# Variants of a helical minibinder against a PpiC domain-containing protein

The target was a PpiC domain-containing protein from an unclassified Oleiphilus, possibly represented here by just one domain.

Target sequence: MMFFAFSFGMVLANLLAQNAAQKEVEERAPLLVYKGIDKNLEDLSPEFKERISKLERERRRTLEMAALQMHIYQYAKDHKVSAEQAGKTLFPKSEYEVDSQRVSDFYHANQEHIAKPFYQVEQEITAQLEYQSVKNLKEQLLASLQKSGDLAILPSQ

Starting minibinder, 90 residues: NLKEEIKKIETLIKILFRLIKLIKDTIKYAQKTKNPEIQDRLIDLIFDALKLAEDVVDMLKNGATQSEVNTANVKVFFYEQEYKELVKKD

Predicted complex (target, then binder):
């Protein structure tokens, strides 16, 4: 038995159904129609609740990345610069670069749980802090585009 | 060499135990929150932690380099911190 086959199956499925039920208030199309009856995520077995939810979240993330690319290219076109320069302007290195002090501070704040000397984990901590900083910038830009009305990511139809 | 491999296995098992606890805690909290944006981010965290748990199981079955074990160790810390930040923000 893999830890995941049953460890979280019903509990996770209940959470996903709860999440989907909240979203159904928005009058969304059903997932499928069986014998004339509309079926939503809540109607699926735990396995398919998880599989569909995972696919829908992957779809959303893919569309977000596509939207960021579209925005970079549109900025480049509007400002008559290369896509590379547009990317540097929209994601300036100063906003995501992680200095050594921040890496050190992270290590020391979490030293009790990192049972390794700093030199063995420094690169991994740096990579993860930079990953999170870039992720935060992407989320901020996407939120700004949605708030302004420039971007709307629609649910699957 | 054998001692080193045993320690990698011990570390991976500890990481897996931490992930299981994190996933359980995150599901429980996500079921209670009334903020749909926070709930969505908690669900995303659950899937990320599940993927890491699958990777750790694969490392236990097939072996792992020290660098892979270090990366997994740091990732579980980041997921635990993300959980704490989401709960604090909520």

Let's begin with the site, which the binder met with three helices. Helix 1 lay against a hydrophobic stretch of the target: Phe8, Val11, Leu12 and Leu15. Helix 2 ran past the target's Leu16 and Asn19 and a basic patch formed by Lys23, Lys54, Arg57 and Arg61. Helix 3 covered a mixed polar and nonpolar surface between the target's Phe106 and Gln132.

All structures and binding effects here were model predictions, and experiments might show something different. Each trial was built on, and compared with, the best design up to that point, which we'll call the current lead.

## 1. Gln39Leu

Gln39Leu, in binder helix 2, was computed to be unfavorable. Glutamine had rested against the target's Leu15 and hydrogen-bonded to its Asn19. Leucine touched target Gln18 and Asn19, but its side chain could offer no hydrogen bond, which may explain the cost. Nearby, binder Ile43 also lost contact with target Leu15. The starting design remained the current lead.

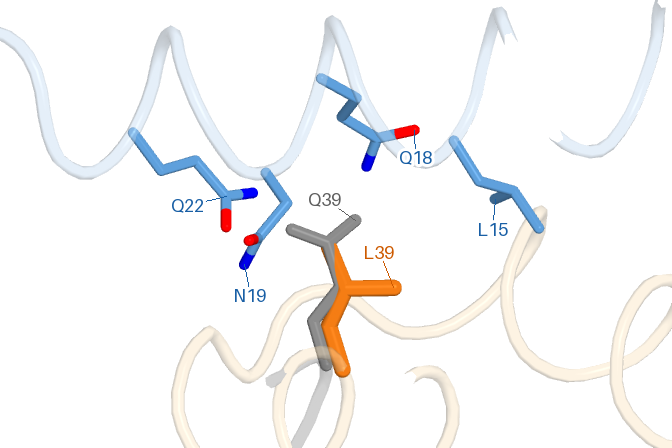
Gln39Leu is shown with the old side chain in gray, the new one in orange, and target Leu15, Gln18, Asn19 and Gln22 in blue. In every panel, a dashed line is a polar contact in that particular model; the discussion ignores those that don't recur across predictions.

## 2. Leu50Met

Farther along helix 2, Leu50Met was computed to be neutral. Leucine had leaned on the target's Phe4, whereas methionine reached its Leu12. One hydrophobic contact replaced another, apparently an even trade, and the substitution was not kept.

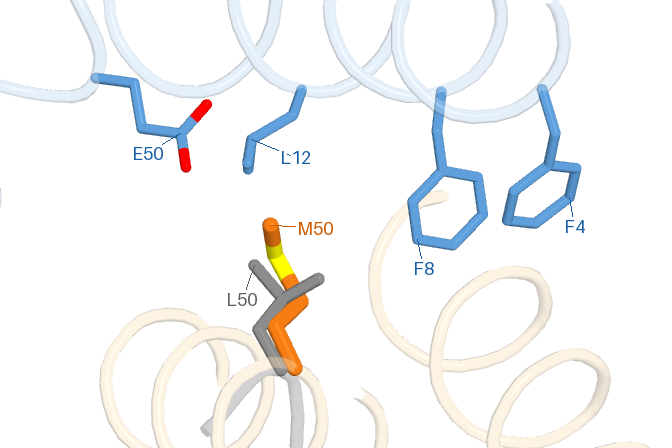
Leu50Met is shown with target Phe4, Phe8, Leu12 and Glu50.

## 3. Asp44Leu + Lys75Gln + Gln81His

The combination Asp44Leu + Lys75Gln + Gln81His was computed to be strongly unfavorable and was dropped. In the current lead, Asp44 on helix 2 formed salt bridges with target Arg57 and Arg61. On binder helix 3, Lys75 grazed target Gln128, and Gln81 hydrogen-bonded to target Asn110.

The variant could not be placed reliably on the target, leaving no new contacts to inspect. Replacing an acid with a hydrocarbon beside two arginines was a plausible cause, but any of the three substitutions could have contributed.

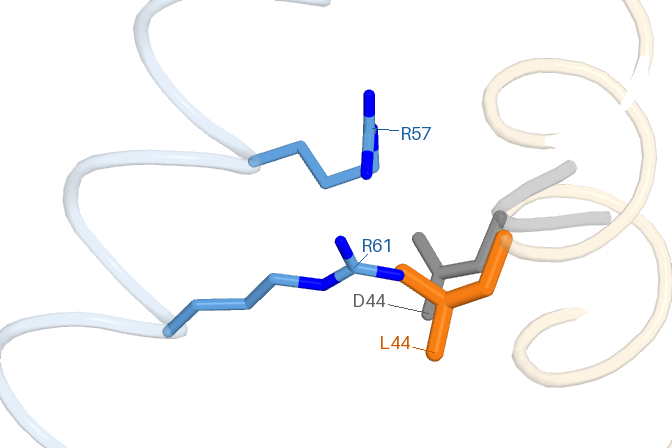
Asp44Leu is shown with target Arg57 and Arg61.

## 4. Ile23Val

Ile23Val, in helix 1, made no appreciable computed difference. Valine is one carbon smaller than isoleucine, yet it still met the target's Phe8, suggesting that this contact did not need the extra bulk. The current lead kept isoleucine.

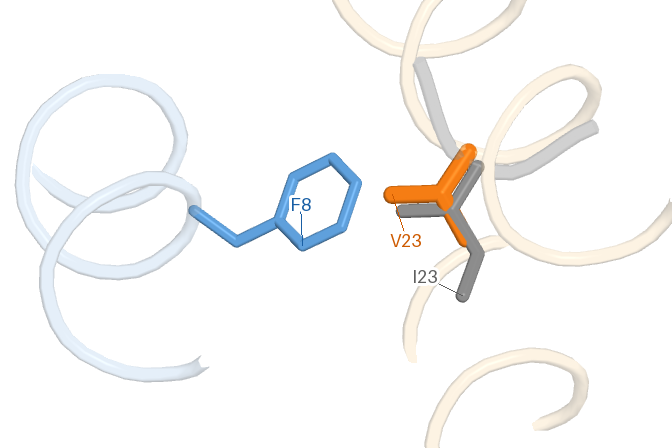
Ile23Val is shown beside target Phe8.

## 5. Gln39His

Back in helix 2, Gln39His was computed to be strongly unfavorable. Glutamine's contacts with target Leu15 and Asn19 could not be compared with histidine's, because the modelled complex was too uncertain. Histidine can form hydrogen bonds, so polarity alone seemed insufficient. Taken with the leucine result, this suggested a need for the reach and geometry of glutamine's flexible amide, and glutamine stayed.

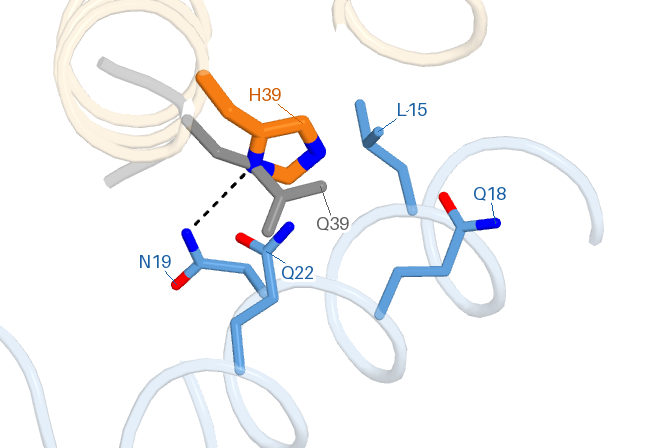
Gln39His is shown with target Leu15, Gln18, Asn19 and Gln22.

## 6. Lys51Asp

Lys51Asp, a charge reversal in helix 2, was computed to be favorable. The lysine had found no lasting partner on the target, while aspartate formed a salt bridge with target Lys54. Elsewhere, binder Arg18 came against target His113. The likely lesson was electrostatic: a positive charge near a basic patch had given way to a complementary negative one. This variant became the current lead.

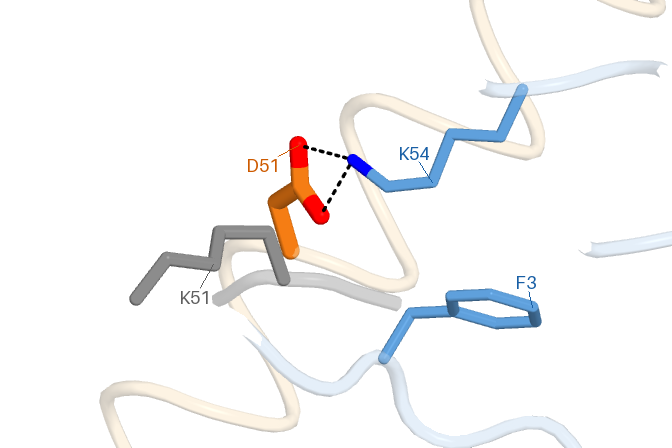
Lys51Asp is shown with target Phe3 and Lys54.

## 7. Asp44Gln

Asp44Gln, on the same helix, was computed to be unfavorable. Aspartate's salt bridge with target Arg57 was replaced by a hydrogen bond to target Arg61, and binder Asp48 lost its own salt bridge to that second arginine. A neutral amide probably complemented this positive surface less well than a carboxylate did. Aspartate was retained.

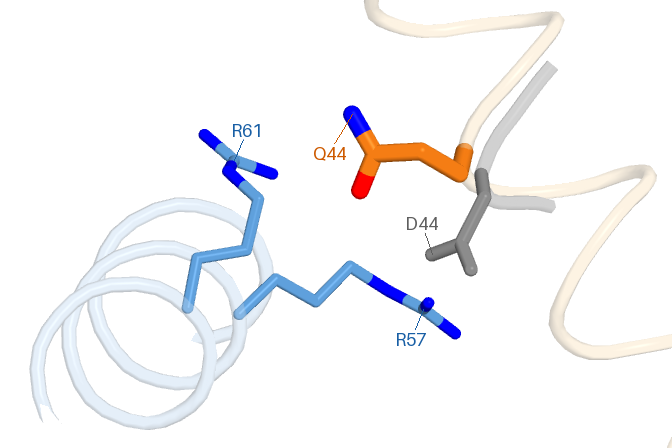
Asp44Gln is shown with target Arg57 and Arg61.

## 8. Ile23Met

The computed effect of Ile23Met, in helix 1, was neutral, and it was not adopted. Methionine lay against target Phe8 as isoleucine had. With valine also tolerated, this position appeared to accept hydrophobic side chains of several shapes.

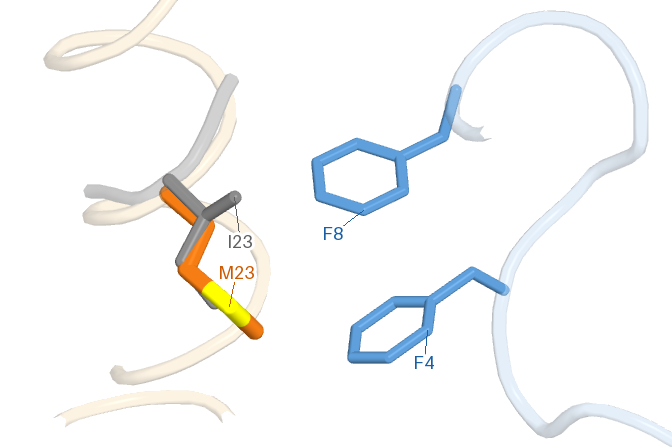
Ile23Met is shown with target Phe4 and Phe8.

## 9. Gln31Ile

Gln31Ile, later in helix 1, was computed to be neutral. Both residues touched target Leu15 and made a backbone hydrogen bond to target Gln18. A bond made through the backbone does not require a polar side chain, which may be why the amide was dispensable. The current lead was unchanged.

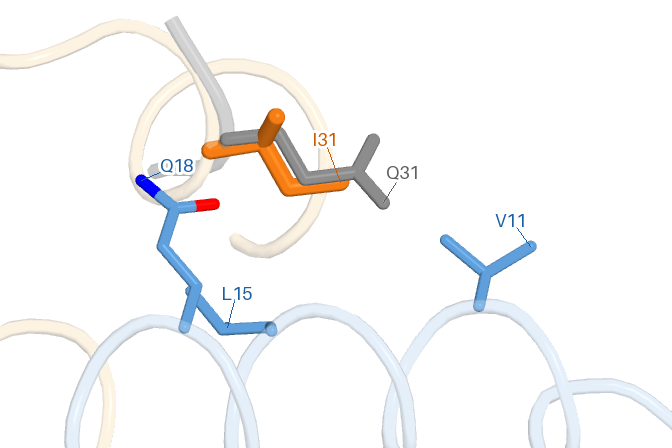
Gln31Ile is shown with target Val11, Leu15 and Gln18.

## 10. Phe77Ile

On helix 3, Phe77Ile was computed to be strongly favorable. Isoleucine touched the same target residues as phenylalanine had: Phe106, Asn110, His113 and Ile114. In addition, binder Val74 reached target Phe106, and binder Asp44 regained a salt bridge with target Arg61.

Perhaps a smaller aliphatic side chain let the helix settle more comfortably than a rigid ring did, although the contacts alone did not explain so large an effect. The variant took over as the current lead.

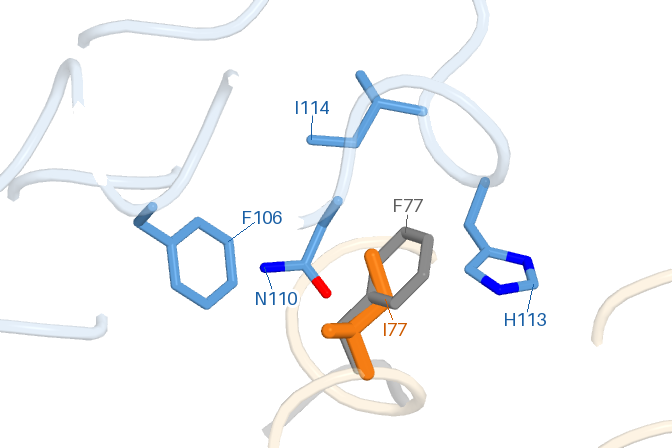
Phe77Ile is shown with target Phe106, Asn110, His113 and Ile114.

## 11. Leu50Met

Tried again in this new background, Leu50Met was computed to be neutral. Leucine only brushed target Leu12, and methionine made fuller contact with it, while the salt bridge from binder Asp44 to target Arg61 disappeared. The added packing brought no net predicted gain, so the current lead stood.

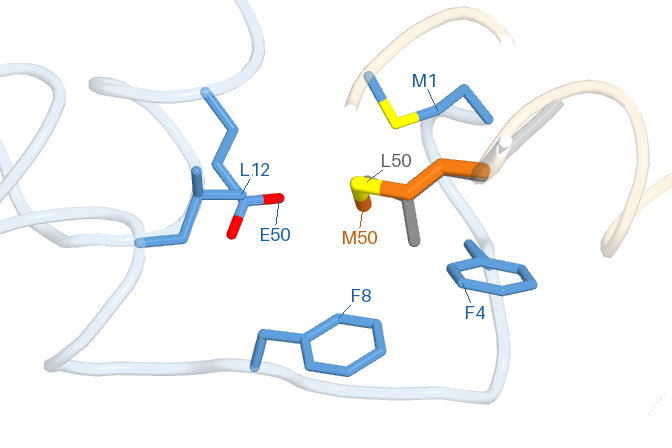
Leu50Met is shown with target Met1, Phe4, Phe8, Leu12 and Glu50.

## 12. Gln31Leu + Leu50Met + Phe78Leu

With one substitution in each helix, Gln31Leu + Leu50Met + Phe78Leu was computed to be favorable. Binder Leu31 preserved the contacts with target Leu15 and Gln18 and added one with Asn14. Binder Met50 again settled against target Leu12. Binder Leu78 kept the ring's contacts with target Phe106, Gln128 and Gln132, but no longer reached Leu129.

Methionine alone had been neutral, which hinted at the other two substitutions or at a joint effect, but neither was tested separately. All three were carried into the current lead.

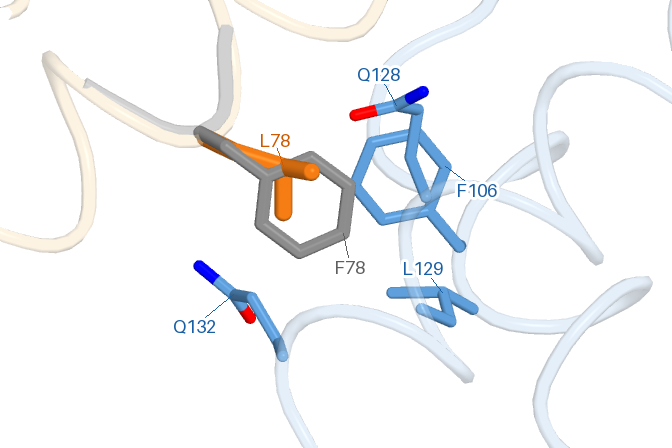
Phe78Leu is shown with target Phe106, Gln128, Leu129 and Gln132.

## 13. Ile77Leu

Ile77Leu, in helix 3, was computed to be neutral. Leucine retained isoleucine's contacts with target Phe106, Asn110, His113 and Ile114. The earlier gain over phenylalanine therefore seemed to reflect size or aliphatic character more than where the side chain branched. Isoleucine stayed.

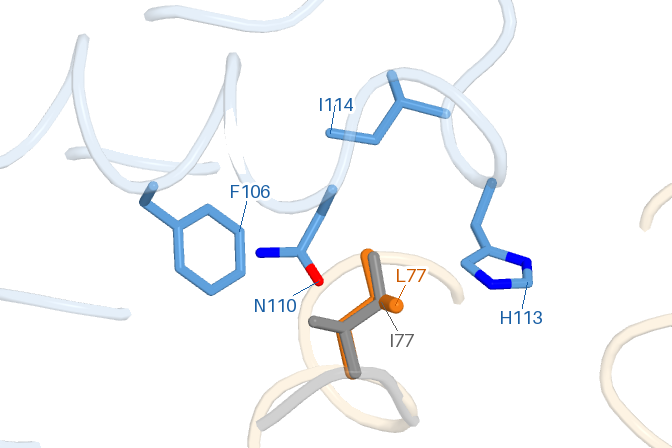
Ile77Leu is shown with target Phe106, Asn110, His113 and Ile114.

## 14. Leu31Ala + Asp40Glu + Asn73Gln

Together, Leu31Ala + Asp40Glu + Asn73Gln were computed to be neutral and were not kept. On helix 1, alanine gave up contact with target Asn14 and Leu15 but held the backbone bond to Gln18. On helix 2, glutamate reproduced aspartate's interactions, including the hydrogen bond to target Asn19 and salt bridges with Lys23 and Arg57. On helix 3, glutamine exchanged a hydrogen bond to the backbone of target His113 for contact with Ile114. Each change may have been harmless, or gains and losses may have cancelled.

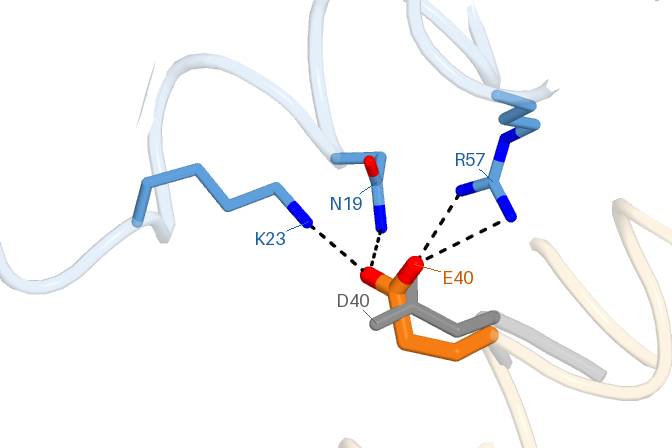
Asp40Glu is shown with target Asn19, Lys23 and Arg57.

## 15. Asp44Glu + Phe47His + Gln81Thr

Asp44Glu + Phe47His + Gln81Thr was computed to be unfavorable. On helix 2, Phe47 had spread across target Leu16, Glu50, Ser53, Lys54 and Arg57, whereas histidine only touched that arginine and hydrogen-bonded to the serine. Binder Glu44 bridged to target Arg57 and Arg61, and binder Asp48 gained a bridge to the former, but binder Asp40 and Ile43 lost their hold on it. On helix 3, threonine lost glutamine's faint contact with target Phe106 and Asn110.

Losing the broad aromatic packing may have outweighed the new salt bridges, though the trial could not separate the causes. The current lead was retained.

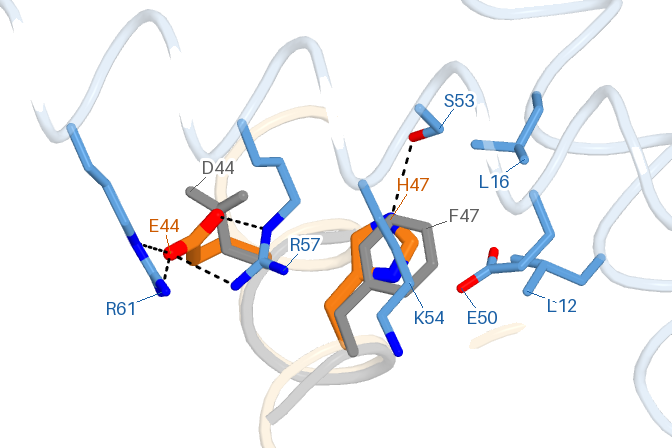
Phe47His and Asp44Glu are shown with target residues including Leu16, Glu50, Ser53, Lys54, Arg57 and Arg61.

## 16. Asn70Ile

In helix 3, Asn70Ile was computed to be unfavorable and was set aside. Asparagine had hydrogen-bonded to the backbone of target Gln120 while touching Val121 and Glu124. Isoleucine kept the latter two contacts and reached target Lys116, but could not make the bond. Binder Ile20 also parted from target Phe8, and binder Ile77 from target His113. The hydrogen bond may have helped position the binder in a way that nonpolar contact could not.

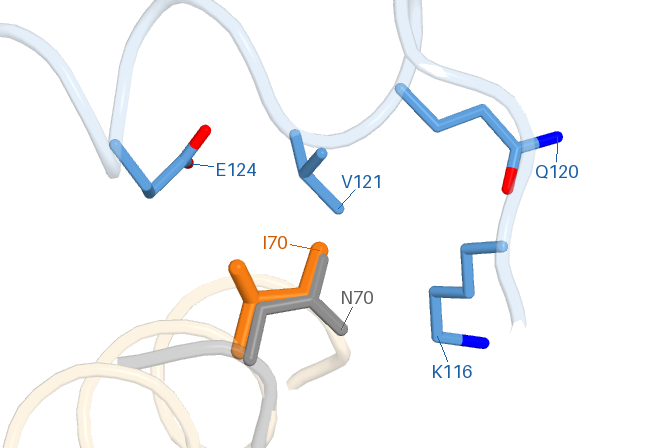
Asn70Ile is shown with target Lys116, Gln120, Val121 and Glu124.

## 17. Asp90Asn

Asp90Asn, at the binder's C-terminus, was computed to be neutral. Neither residue made persistent contact with the target, so this charge probably mattered little to the interface. The substitution was not carried forward.

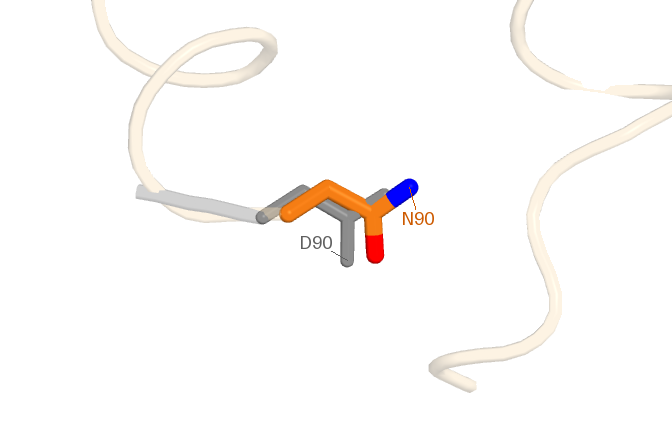
Asp90Asn is shown with no target residue near enough to be drawn.

## The overall best design

The best design of the series came from trial 12 and carried Gln31Leu + Leu50Met + Lys51Asp + Phe77Ile + Phe78Leu. It was computed to be far more favorable than the start, with a confidently predicted interface.

Final sequence: NLKEEIKKIETLIKILFRLIKLIKDTIKYALKTKNPEIQDRLIDLIFDAMDLAEDVVDMLKNGATQSEVNTANVKVILYEQEYKELVKKD

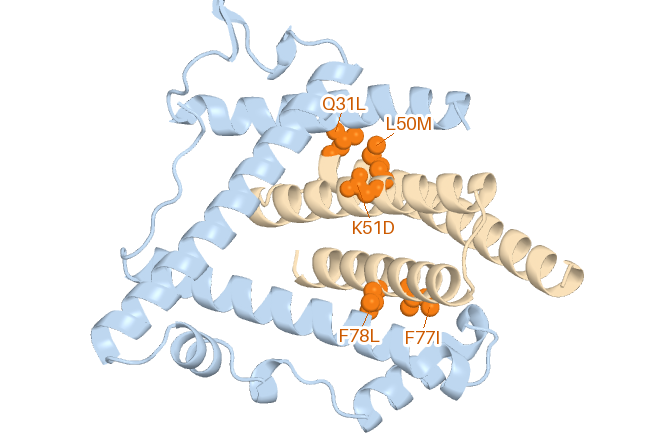
The final complex is shown with the target in pale blue, the binder in pale orange, and side chains that differ from the start as orange spheres.

## What the predictions favored

So what did this target want from a binder? Along helix 1, the modelled interface was mostly nonpolar, with binder Ile20, Ile23, Ile27, Ala30 and Leu31 covering the target from Phe8 to Leu15. Binder positions 23 and 31 tolerated several side chains, and position 50, on helix 2, took leucine or methionine.

Facing the target's basic patch, the predictions favored acids on helix 2. Single substitutions supported aspartate at binder positions 44 and 51, while either acid made the same contacts at 40. Binder Ile43 and Phe47 supplied broad packing, although neither was tested alone.

On helix 3, the predictions favored isoleucine or leucine over phenylalanine at position 77, the largest gain from a single substitution. Binder Val74 and Leu78 completed that surface, the latter supported only as part of a combination.

Finally, the predictions favored keeping two hydrogen-bonding amides: binder Gln39, paired with target Asn19, and binder Asn70, paired with the backbone of target Gln120. The changes they argued against were making either amide hydrophobic, placing histidine at binder position 39, and removing the negative charge at 44.